Mutations in a minibinder against a Cytophagales LytTR family protein

The binder covers a largely nonpolar surface on its target, a LytTR family DNA-binding domain-containing protein from Cytophagales. This surface takes in a helix near the N-terminus, a neighbouring loop and residues much farther along the chain. All structures and binding effects described here come from computation, and none has been measured.

Target sequence: MTIKCMVIDDEPPARALLTSYISKVDDLKIVCQCSNSIEAFSFLQRNAVDLMFLDIQMPGMNGLELIKSLHRGPRIVLTTAFREYASEGFELDVLDYLVKPISFERFLKAIAKYHHYFPKPSTPDNAVATDAFDQAYMFIKVNKDQVKIFLKDILYMESIKDYLKIITEEKSYITYLRLSYMEEKLPEGRFLRVHKSYIVSLGKVKAFRNDTLKIGNAEIPVGRVYRQRFMDVFSPK

Starting binder, of 69 residues: SMIPSLFDFLVIFALTPQQEYDAAAIAYYVKEGDEEKYKEALNKFLKGLSEEDQKEIIERVEKVYEELQ

Computed backbone of the complex, before any changes:
Amino acid sequence: MTIKCMVIDDEPPARALLTSYISKVDDLKIVCQCSNSIEAFSFLQRNAVDLMFLDIQMPGMNGLELIKSLHRGPRIVLTTAFREYASEGFELDVLDYLVKPISFERFLKAIAKYHHYFPKPSTPDNAVATDAFDQAYMFIKVNKDQVKIFLKDILYMESIKDYLKIITEEKSYITYLRLSYMEEKLPEGRFLRVHKSYIVSLGKVKAFRNDTLKIGNAEIPVGRVYRQRFMDVFSPK
Amino acid sequence: SMIPSLFDFLVIFALTPQQEYDAAAIAYYVKEGDEEKYKEALNKFLKGLSEEDQKEIIERVEKVYEELQ
């Protein structure tokens, strides 16, 4: 059930960032953090790994080909500081290609690809495969307390002067955060800024008109600047 | 526990993916006891944040650093 993850990067903060992202998704488990290809190859010879995040600049092309030759080797996500190398992933049959600095949103997209191509085995009761988004969460500060909020439970967020109101399925929270911060942190394919004052969870939208959408018990305006992007994401189905 | 990790605390304030990277750097170097590098990463992280947020962040990071020493 748990996806065994490996991170290979010679930069300690880059390893720490991905390790922290992995810890936010319940069905992922970090089993190895490696700073060099020798350490990584040695671990892979004796241990099963399902998903690997690999800095392209460590093993080079020959190293990557060697790792892919392993029987039952991991699915590979390449990471790079250079945008121009992103297209090489298709030729190398890797799962995804991430440009540093890696956002949480882009990380979640890579995890979603893994679940799409490698769905969990069915249980005897034919359980539905779990989406990595369903397991993602964040902490926000409410007064002096830190509150854990699962992303799947968020309906929308509203900016009110210096506060951010976060409306979930069960209750609302008020925190000292900017809407722009949340726009950058939240997975773009799941959340969208639709107004200078609103971000909505796309999967929770019940209905929309040209300039107003319905979500939960609220009607939210779609600003003129945001309308085309909203129509592009919501309508083409 | 309801107390988040230092990384989780810092990313509440992050405005960009670079700041999330810098948050990871702060958390890593605080844990390693590397004062020079965590302070360097902290200075980068604080850019663009309000003075109130900067004070809160500095106090929390320094407290965690001192507790780990």
């Amino acid at each position: 059930m748990t996806i065994k993850c490996m991170v290979i990067d010679d930069e300690p903060p880059a390893r720490a960032l991905l390790t922290s992202y992995i810890s936010k998704v319940d069905d992922l488990k970090i089993v190895c953090q490696c700073s060099n290809s020798i350490e990584a190859f040695s671990f892979l010879q004796r241990n099963a790994v399902d998903l690997m995040f690999l800095d392209i600049q460590m093993p080079g092309m020959n190293g990557l080909e060697l790792i892919k030759s392993l029987h039952r080797g991991p699915r590979i996500v390449l990471t790079t500081a250079f945008r121009e190398y992103a297209s090489e992933g298709f030729e190398l049959d890797v799962l995804d290609y991430l440009v540093k600095p890696i956002s949480f949103e882009r990380f979640l997209k890579a995890i979603a690809k893994y679940h799409h191509y490698f769905p969990k085995p069915s249980t005897p009761d034919n359980a539905v495969a779990t989406d990595a988004f369903d397991q993602a969460y964040m902490f926000i500060k409410v007064n002096k307390d830190q509150v854990k909020i699962f992303l799947k439970d968020i309906l929308y967020m509203e900016s009110i002067k210096d506060y951010l109101k976060i409306i979930t399925e069960e209750k609302s929270y008020i925190t000292y955060l900017r809407l722009s911060y949340m726009e950058e942190k939240l997975p773009e394919g799941r959340f969208l800024r639709v107004h200078k004052s609103y971000i909505v969870s796309l999967g929770k939208v019940k209905a929309f008109r040209n300039d107003t959408l319905k979500i939960g018990n609220a009607e939210i305006p779609v600003g003129r600047v945001y309308r085309q992007r909203f129509m592009d994401v919501f309508s083409p189905k | 526990s309801m107390i988040p990790s230092l990384f989780d605390f810092l990313v509440i304030f992050a405005l960009t993916p670079q700041q999330e990277y810098d948050a990871a750097a702060i958390a890593y170097y605080v844990k390693e006891g590397d004062e020079e590098k965590y302070k360097e990463a902290l200075n980068k992280f604080l850019k663009g944040l309000s003075e109130e947020d900067q004070k809160e962040i500095i106090e929390r990071v320094e407290k965690v650093y001192e507790e780990l020493q």

Initially, binder helix 1 lies across target L17, S20, K24, F139 and Y181, while helix 2 runs from target P101 and S103 to P12, P13 and A16. Binder E56 adds a salt bridge to target K141. Mutations are always in the binder, and each mutant is compared with the baseline, the best design so far, which it replaces only if it ranks better.

The mutant P4A, Y29S ranks worse. Binder P4 rests against target F139 and Q146, and Y29 against target P13, whereas neither smaller replacement keeps a lasting contact. Binder Y28 also leaves target A16. Lost nonpolar packing probably outweighs a new hydrogen bond from binder E20 to target Y181.

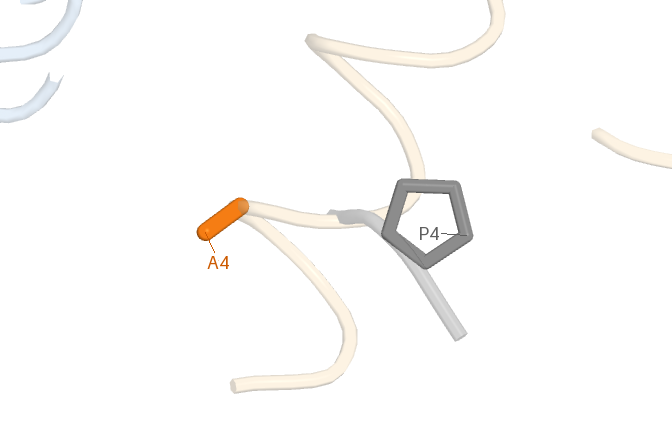
P4A, with the old binder laid onto the new pose and no target residue near enough to draw; in the close-ups, old side chains are gray, new ones orange and target residues blue. Dashes in these pictures mark polar contacts in a single prediction; the discussion ignores those that don't recur across predictions.

P4D with V11E is expected to hurt. In helix 1, aspartate loses the proline's contacts, and glutamate trades the backbone hydrogen bond between V11 and target Y181 for a salt bridge to target K24. Binder Y28 again leaves target A16. The new charge pair apparently cannot repay these losses.

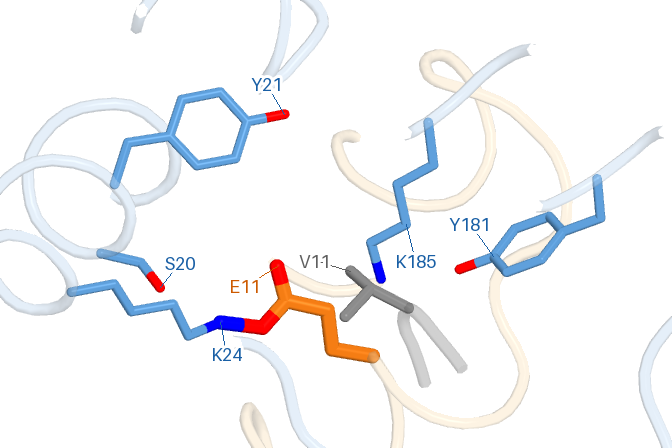
V11E with target S20, Y21, K24, Y181 and K185.

Combining P4Y and P17I has a strongly negative predicted effect. Binder P17, at the start of helix 2, ordinarily sits against target P101 and S103. Both replacements add bulk at contact sites, but the mutant cannot be placed reliably, so crowding is only a possible cause.

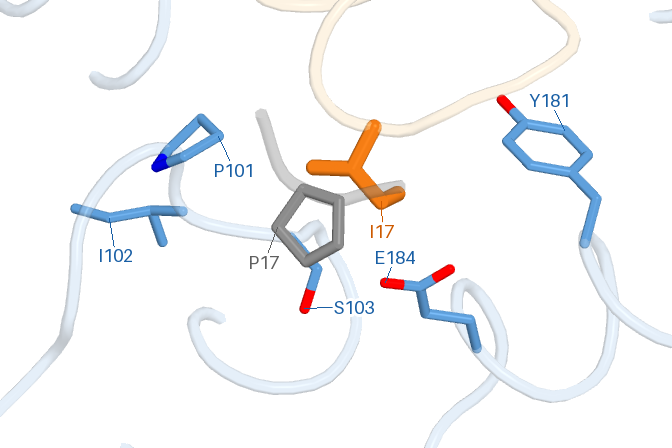
P17I with target P101, I102, S103, Y181 and E184.

P4F with A14L ranks far worse. Binder A14, in the loop after helix 1, only grazes target Y181 in the baseline. Larger hydrophobic residues here and at position 4 yield no dependable model of the complex, and neither can be singled out.

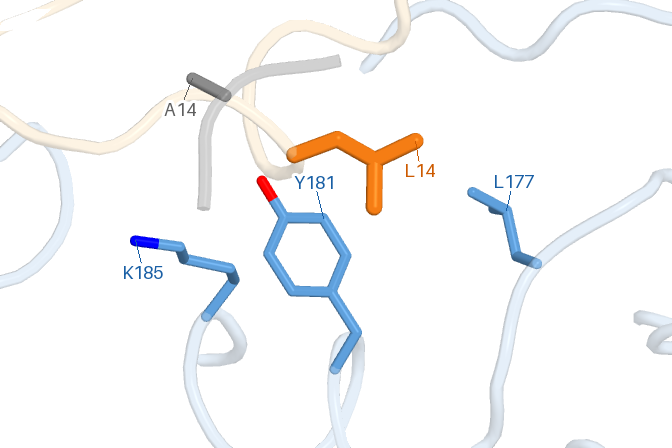
A14L with target L177, Y181 and K185.

The mutant V11M, P17A is predicted to bind better. The backbone hydrogen bond at binder position 11 moves from target Y181 to K185, and A17 keeps the proline's contacts with target P101 and S103. Binder E20 gains a hydrogen bond to the backbone of target F104. Alanine may let helix 2 settle against this loop, although methionine could equally contribute. Both mutations enter the baseline.

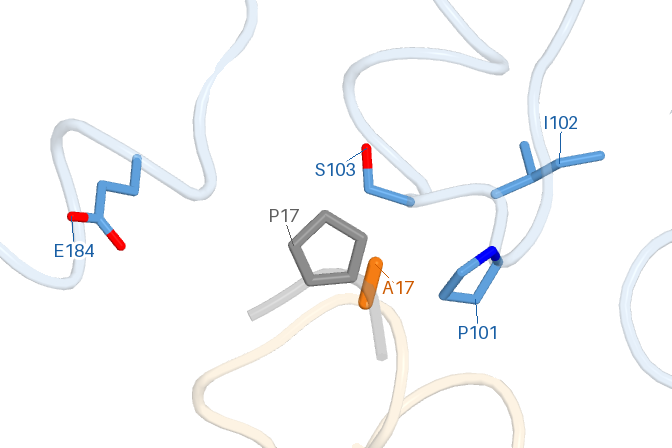
P17A with target P101, I102, S103 and E184.

Together, D8N, M11D and R60E are expected to hurt greatly. Neutral N8 loses the aspartate's salt bridge to target K24 and its contact with F139. D11 gives up the hydrogen bond to target K185 and merely brushes L177, while position 60, in helix 4, loses a marginal contact with target Q146. The binder shifts, taking its P4 off target F139 and Q146 and its F7 off target L17, which suggests a general loosening of helix 1.

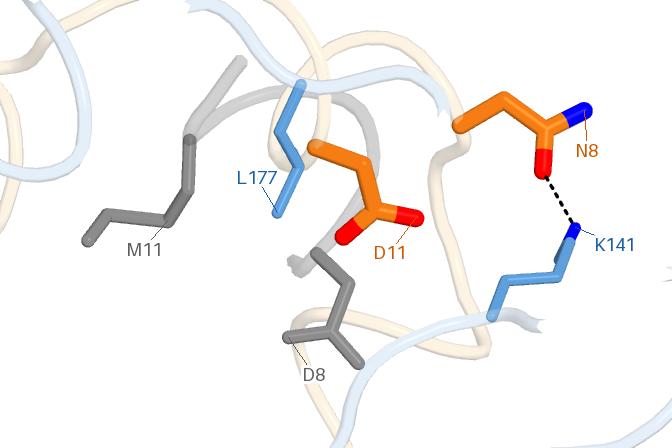
M11D and D8N with target K141 and L177, the old binder laid onto the new pose.

For A25Q with Y28K, the predicted effect is strongly negative. In helix 2, A25 meets target P13, and Y28 covers target P12 and A16. Long polar side chains are plausibly a poor match for this nonpolar patch, though the mutant's placement is too uncertain to show it.

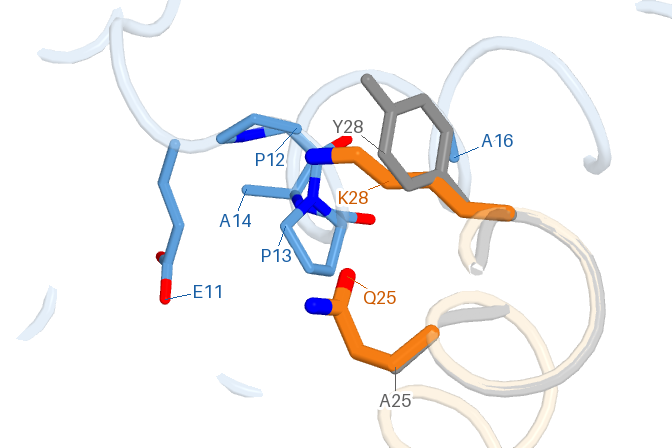
Y28K and A25Q with target E11, P12, P13, A14 and A16, the mutant laid onto the earlier design's pose.

F9T with A25W ranks far below the baseline. Threonine drops the contact between binder F9 and target Q146, while tryptophan reaches target E11 as well as P13. The binder moves: its F7, M11 and Q18 find target A16, L17 and P101, respectively. However, its P4 leaves target F139, its F7 leaves target Y21, and its D8 loses the salt bridge to target K24. The large ring may be levering the binder out of position.

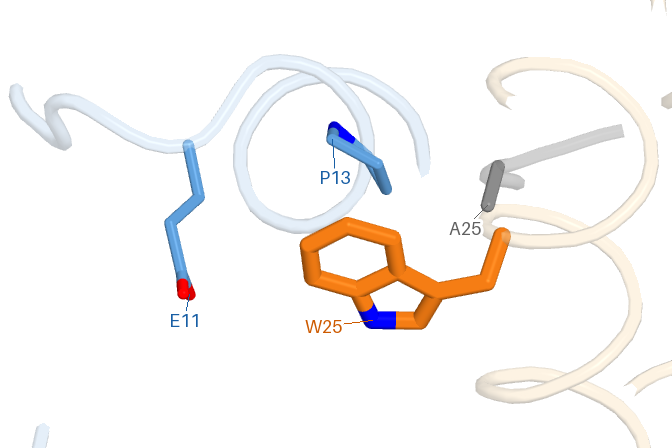
A25W with target E11 and P13.

The pair P4Q, E20W is predicted to bind much worse. Binder E20 lies against target S103 and hydrogen bonds to target Y21 and the F104 backbone. Tryptophan cannot accept hydrogen bonds as a carboxylate does. That is a likely cost, but P4 changes too, and no trustworthy pose emerges.

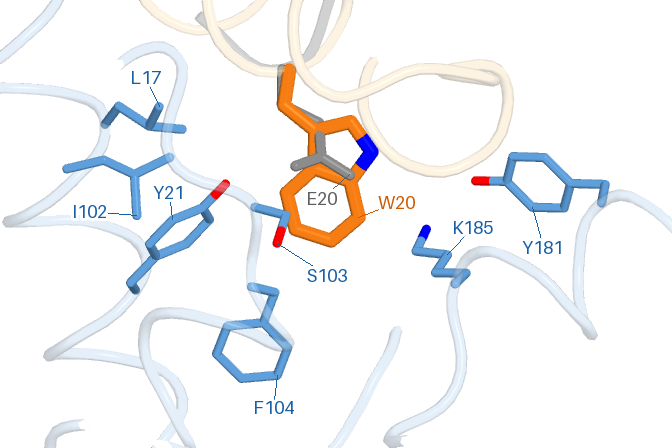
E20W with target L17, Y21, I102, S103, F104, Y181 and K185.

D8F, L15Y and Q18Y together rank far worse. The aromatic rings replace a salt bridge to target K24, a loop contact with target Y181 and a glancing contact with target P101, respectively. With the binder's position unresolved, the contacts cannot say which ring is responsible.

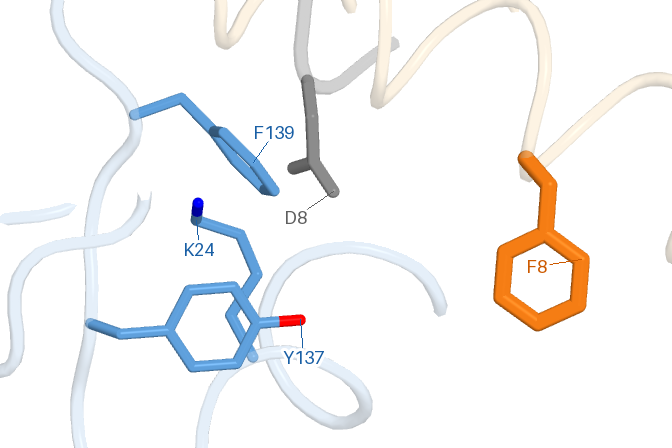
D8F with target K24, Y137 and F139, the mutant laid onto the earlier design's pose.

The predicted effect of M2P, D8W and R60K is positive. W8 gives up the salt bridge and the F139 contact to nestle against target Y21, K24 and F104, where a broad indole suits aromatic rings and the aliphatic stem of lysine. Positions 2 and 60 lose their faint contacts with target Q146. The binder shifts, releasing its P4 from target F139 and Q146 and its M11 from target K185, so those contacts appear dispensable in this arrangement. Tryptophan is the likeliest source of the gain, although it is not tested alone. All three mutations are carried forward.

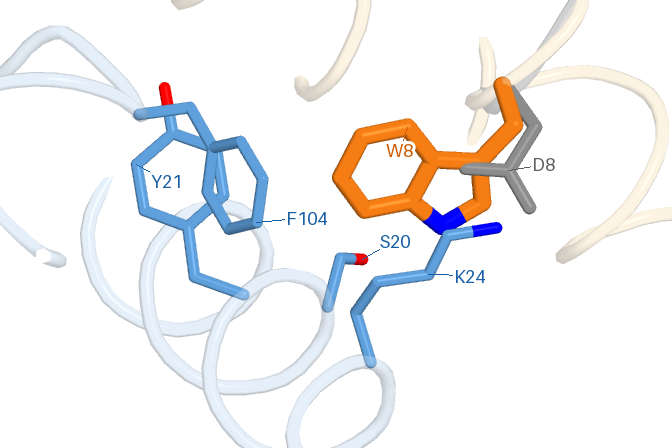
D8W with target S20, Y21, K24 and F104, the old binder laid onto the new pose.

A17Y with Y28S is expected to hurt badly, and no credible pose is found. Tyrosine may be too large beside target P101 and S103, consistent with the earlier isoleucine mutant. Serine, meanwhile, removes the ring that covers target P12 and A16.

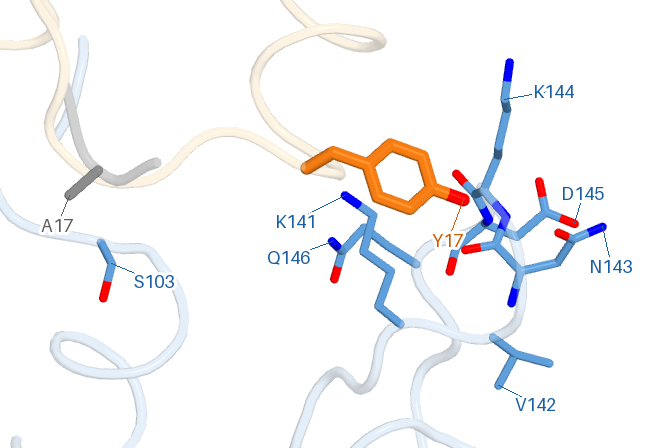
A17Y with target S103 and K141 through Q146, the mutant laid onto the earlier design's pose.

The mutant F13M, A24E is predicted to bind far worse. Binder F13 only skims target K144, but A24 sits directly against target L17. Forcing a carboxylate against leucine is the more obvious liability, though the model is too uncertain to confirm it.

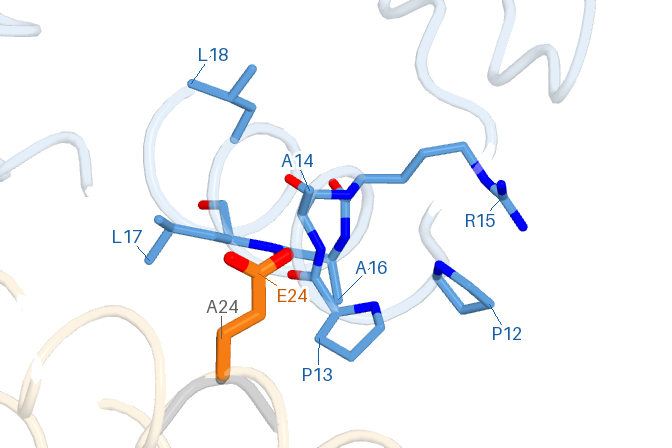
A24E with target P12 through L18, the mutant laid onto the earlier design's pose.

L15K with K60E is expected to help. Binder L15 by now makes only fleeting contact with target K141, and lysine has no persistent partner. Position 60 has none before or after. The contacts do not explain the gain, though removing an exposed leucine might contribute. E60 also appeared in an earlier, much poorer mutant, so it is no guarantee of improvement. Both mutations join the baseline.

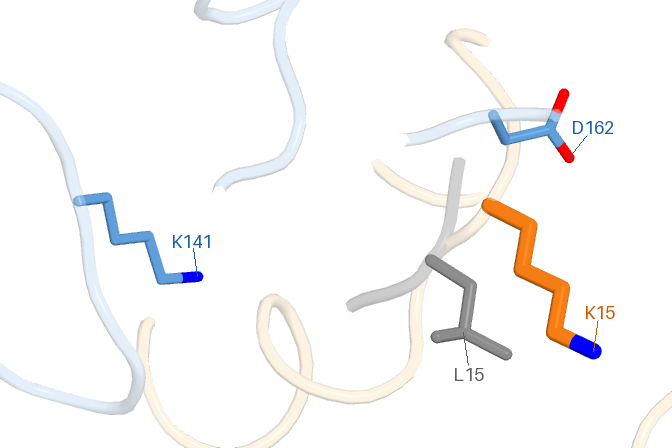
L15K with target K141 and D162.

F9N with Y21I has a large negative predicted effect. Binder F9 no longer holds onto the target, whereas binder Y21 hydrogen bonds to target E11 and lies over E11, P13 and A14. Isoleucine offers neither the hydroxyl nor the flat ring. Asparagine could also destabilize helix 1, and without a reliable pose the two explanations remain open.

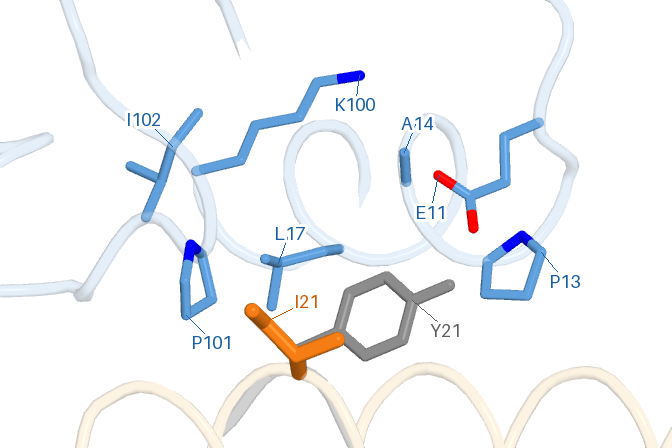
Y21I with target E11, P13, A14, L17, K100, P101 and I102, the mutant laid onto the earlier design's pose.

W8Y with I12V ranks much worse and leaves the binder's placement in doubt. I12 has no stable target partner in the baseline, which points to the loss of W8 against target Y21, K24 and F104. A single ring may cover too little of this site, in keeping with the earlier phenylalanine mutant, although valine could also disturb the binder's own fold.

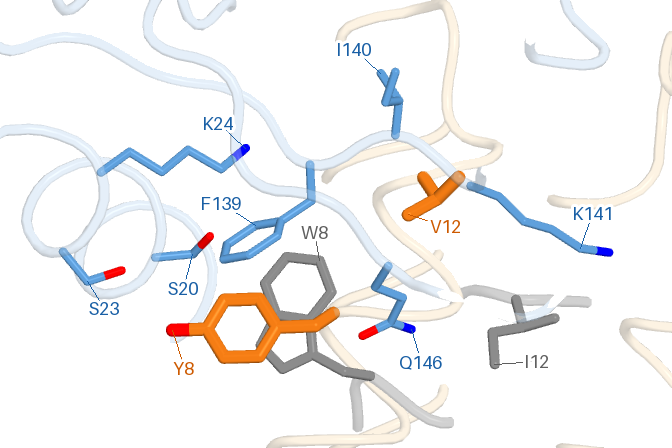
W8Y and I12V with target S20, S23, K24, F139, I140, K141 and Q146.

The best design overall carries M2P, D8W, V11M, L15K, P17A and R60E. It ranks far better than the start, and its interface is predicted with confidence.

Final binder: SPIPSLFWFLMIFAKTAQQEYDAAAIAYYVKEGDEEKYKEALNKFLKGLSEEDQKEIIEEVEKVYEELQ

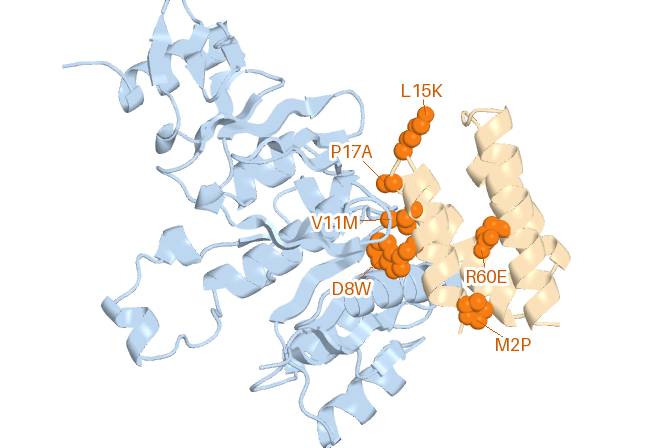
The final complex, with the target pale blue, the binder pale orange and side chains that differ from the start as orange spheres.

The predictions favor a binder centred on the target helix from P12 to K24 and the stretch from P101 to F104. In binder helix 1, they favor F7 against target L17, S20 and Y21, and tryptophan at position 8 against target Y21, K24 and F104. In helix 2, they favor small residues at 17, 24 and 25, facing target P101 and S103, L17, and P13, respectively. Binder E20 supplies a carboxylate for target Y21 and the F104 backbone. Tyrosines at binder positions 21, 28 and 29 cover target P12, P13, A14 and A16, with the first also hydrogen bonding to target E11.

Because every mutant combines mutations, these individual preferences are inferences. On that evidence, the changes to avoid are bulk or charge at the small helix 2 positions, acidic residues at 11, a smaller ring at 8, and replacement of E20 or the interface tyrosines. Binder P4 is also best retained, since every mutant that replaces it ranks worse, even though it has no steady role in the final interface.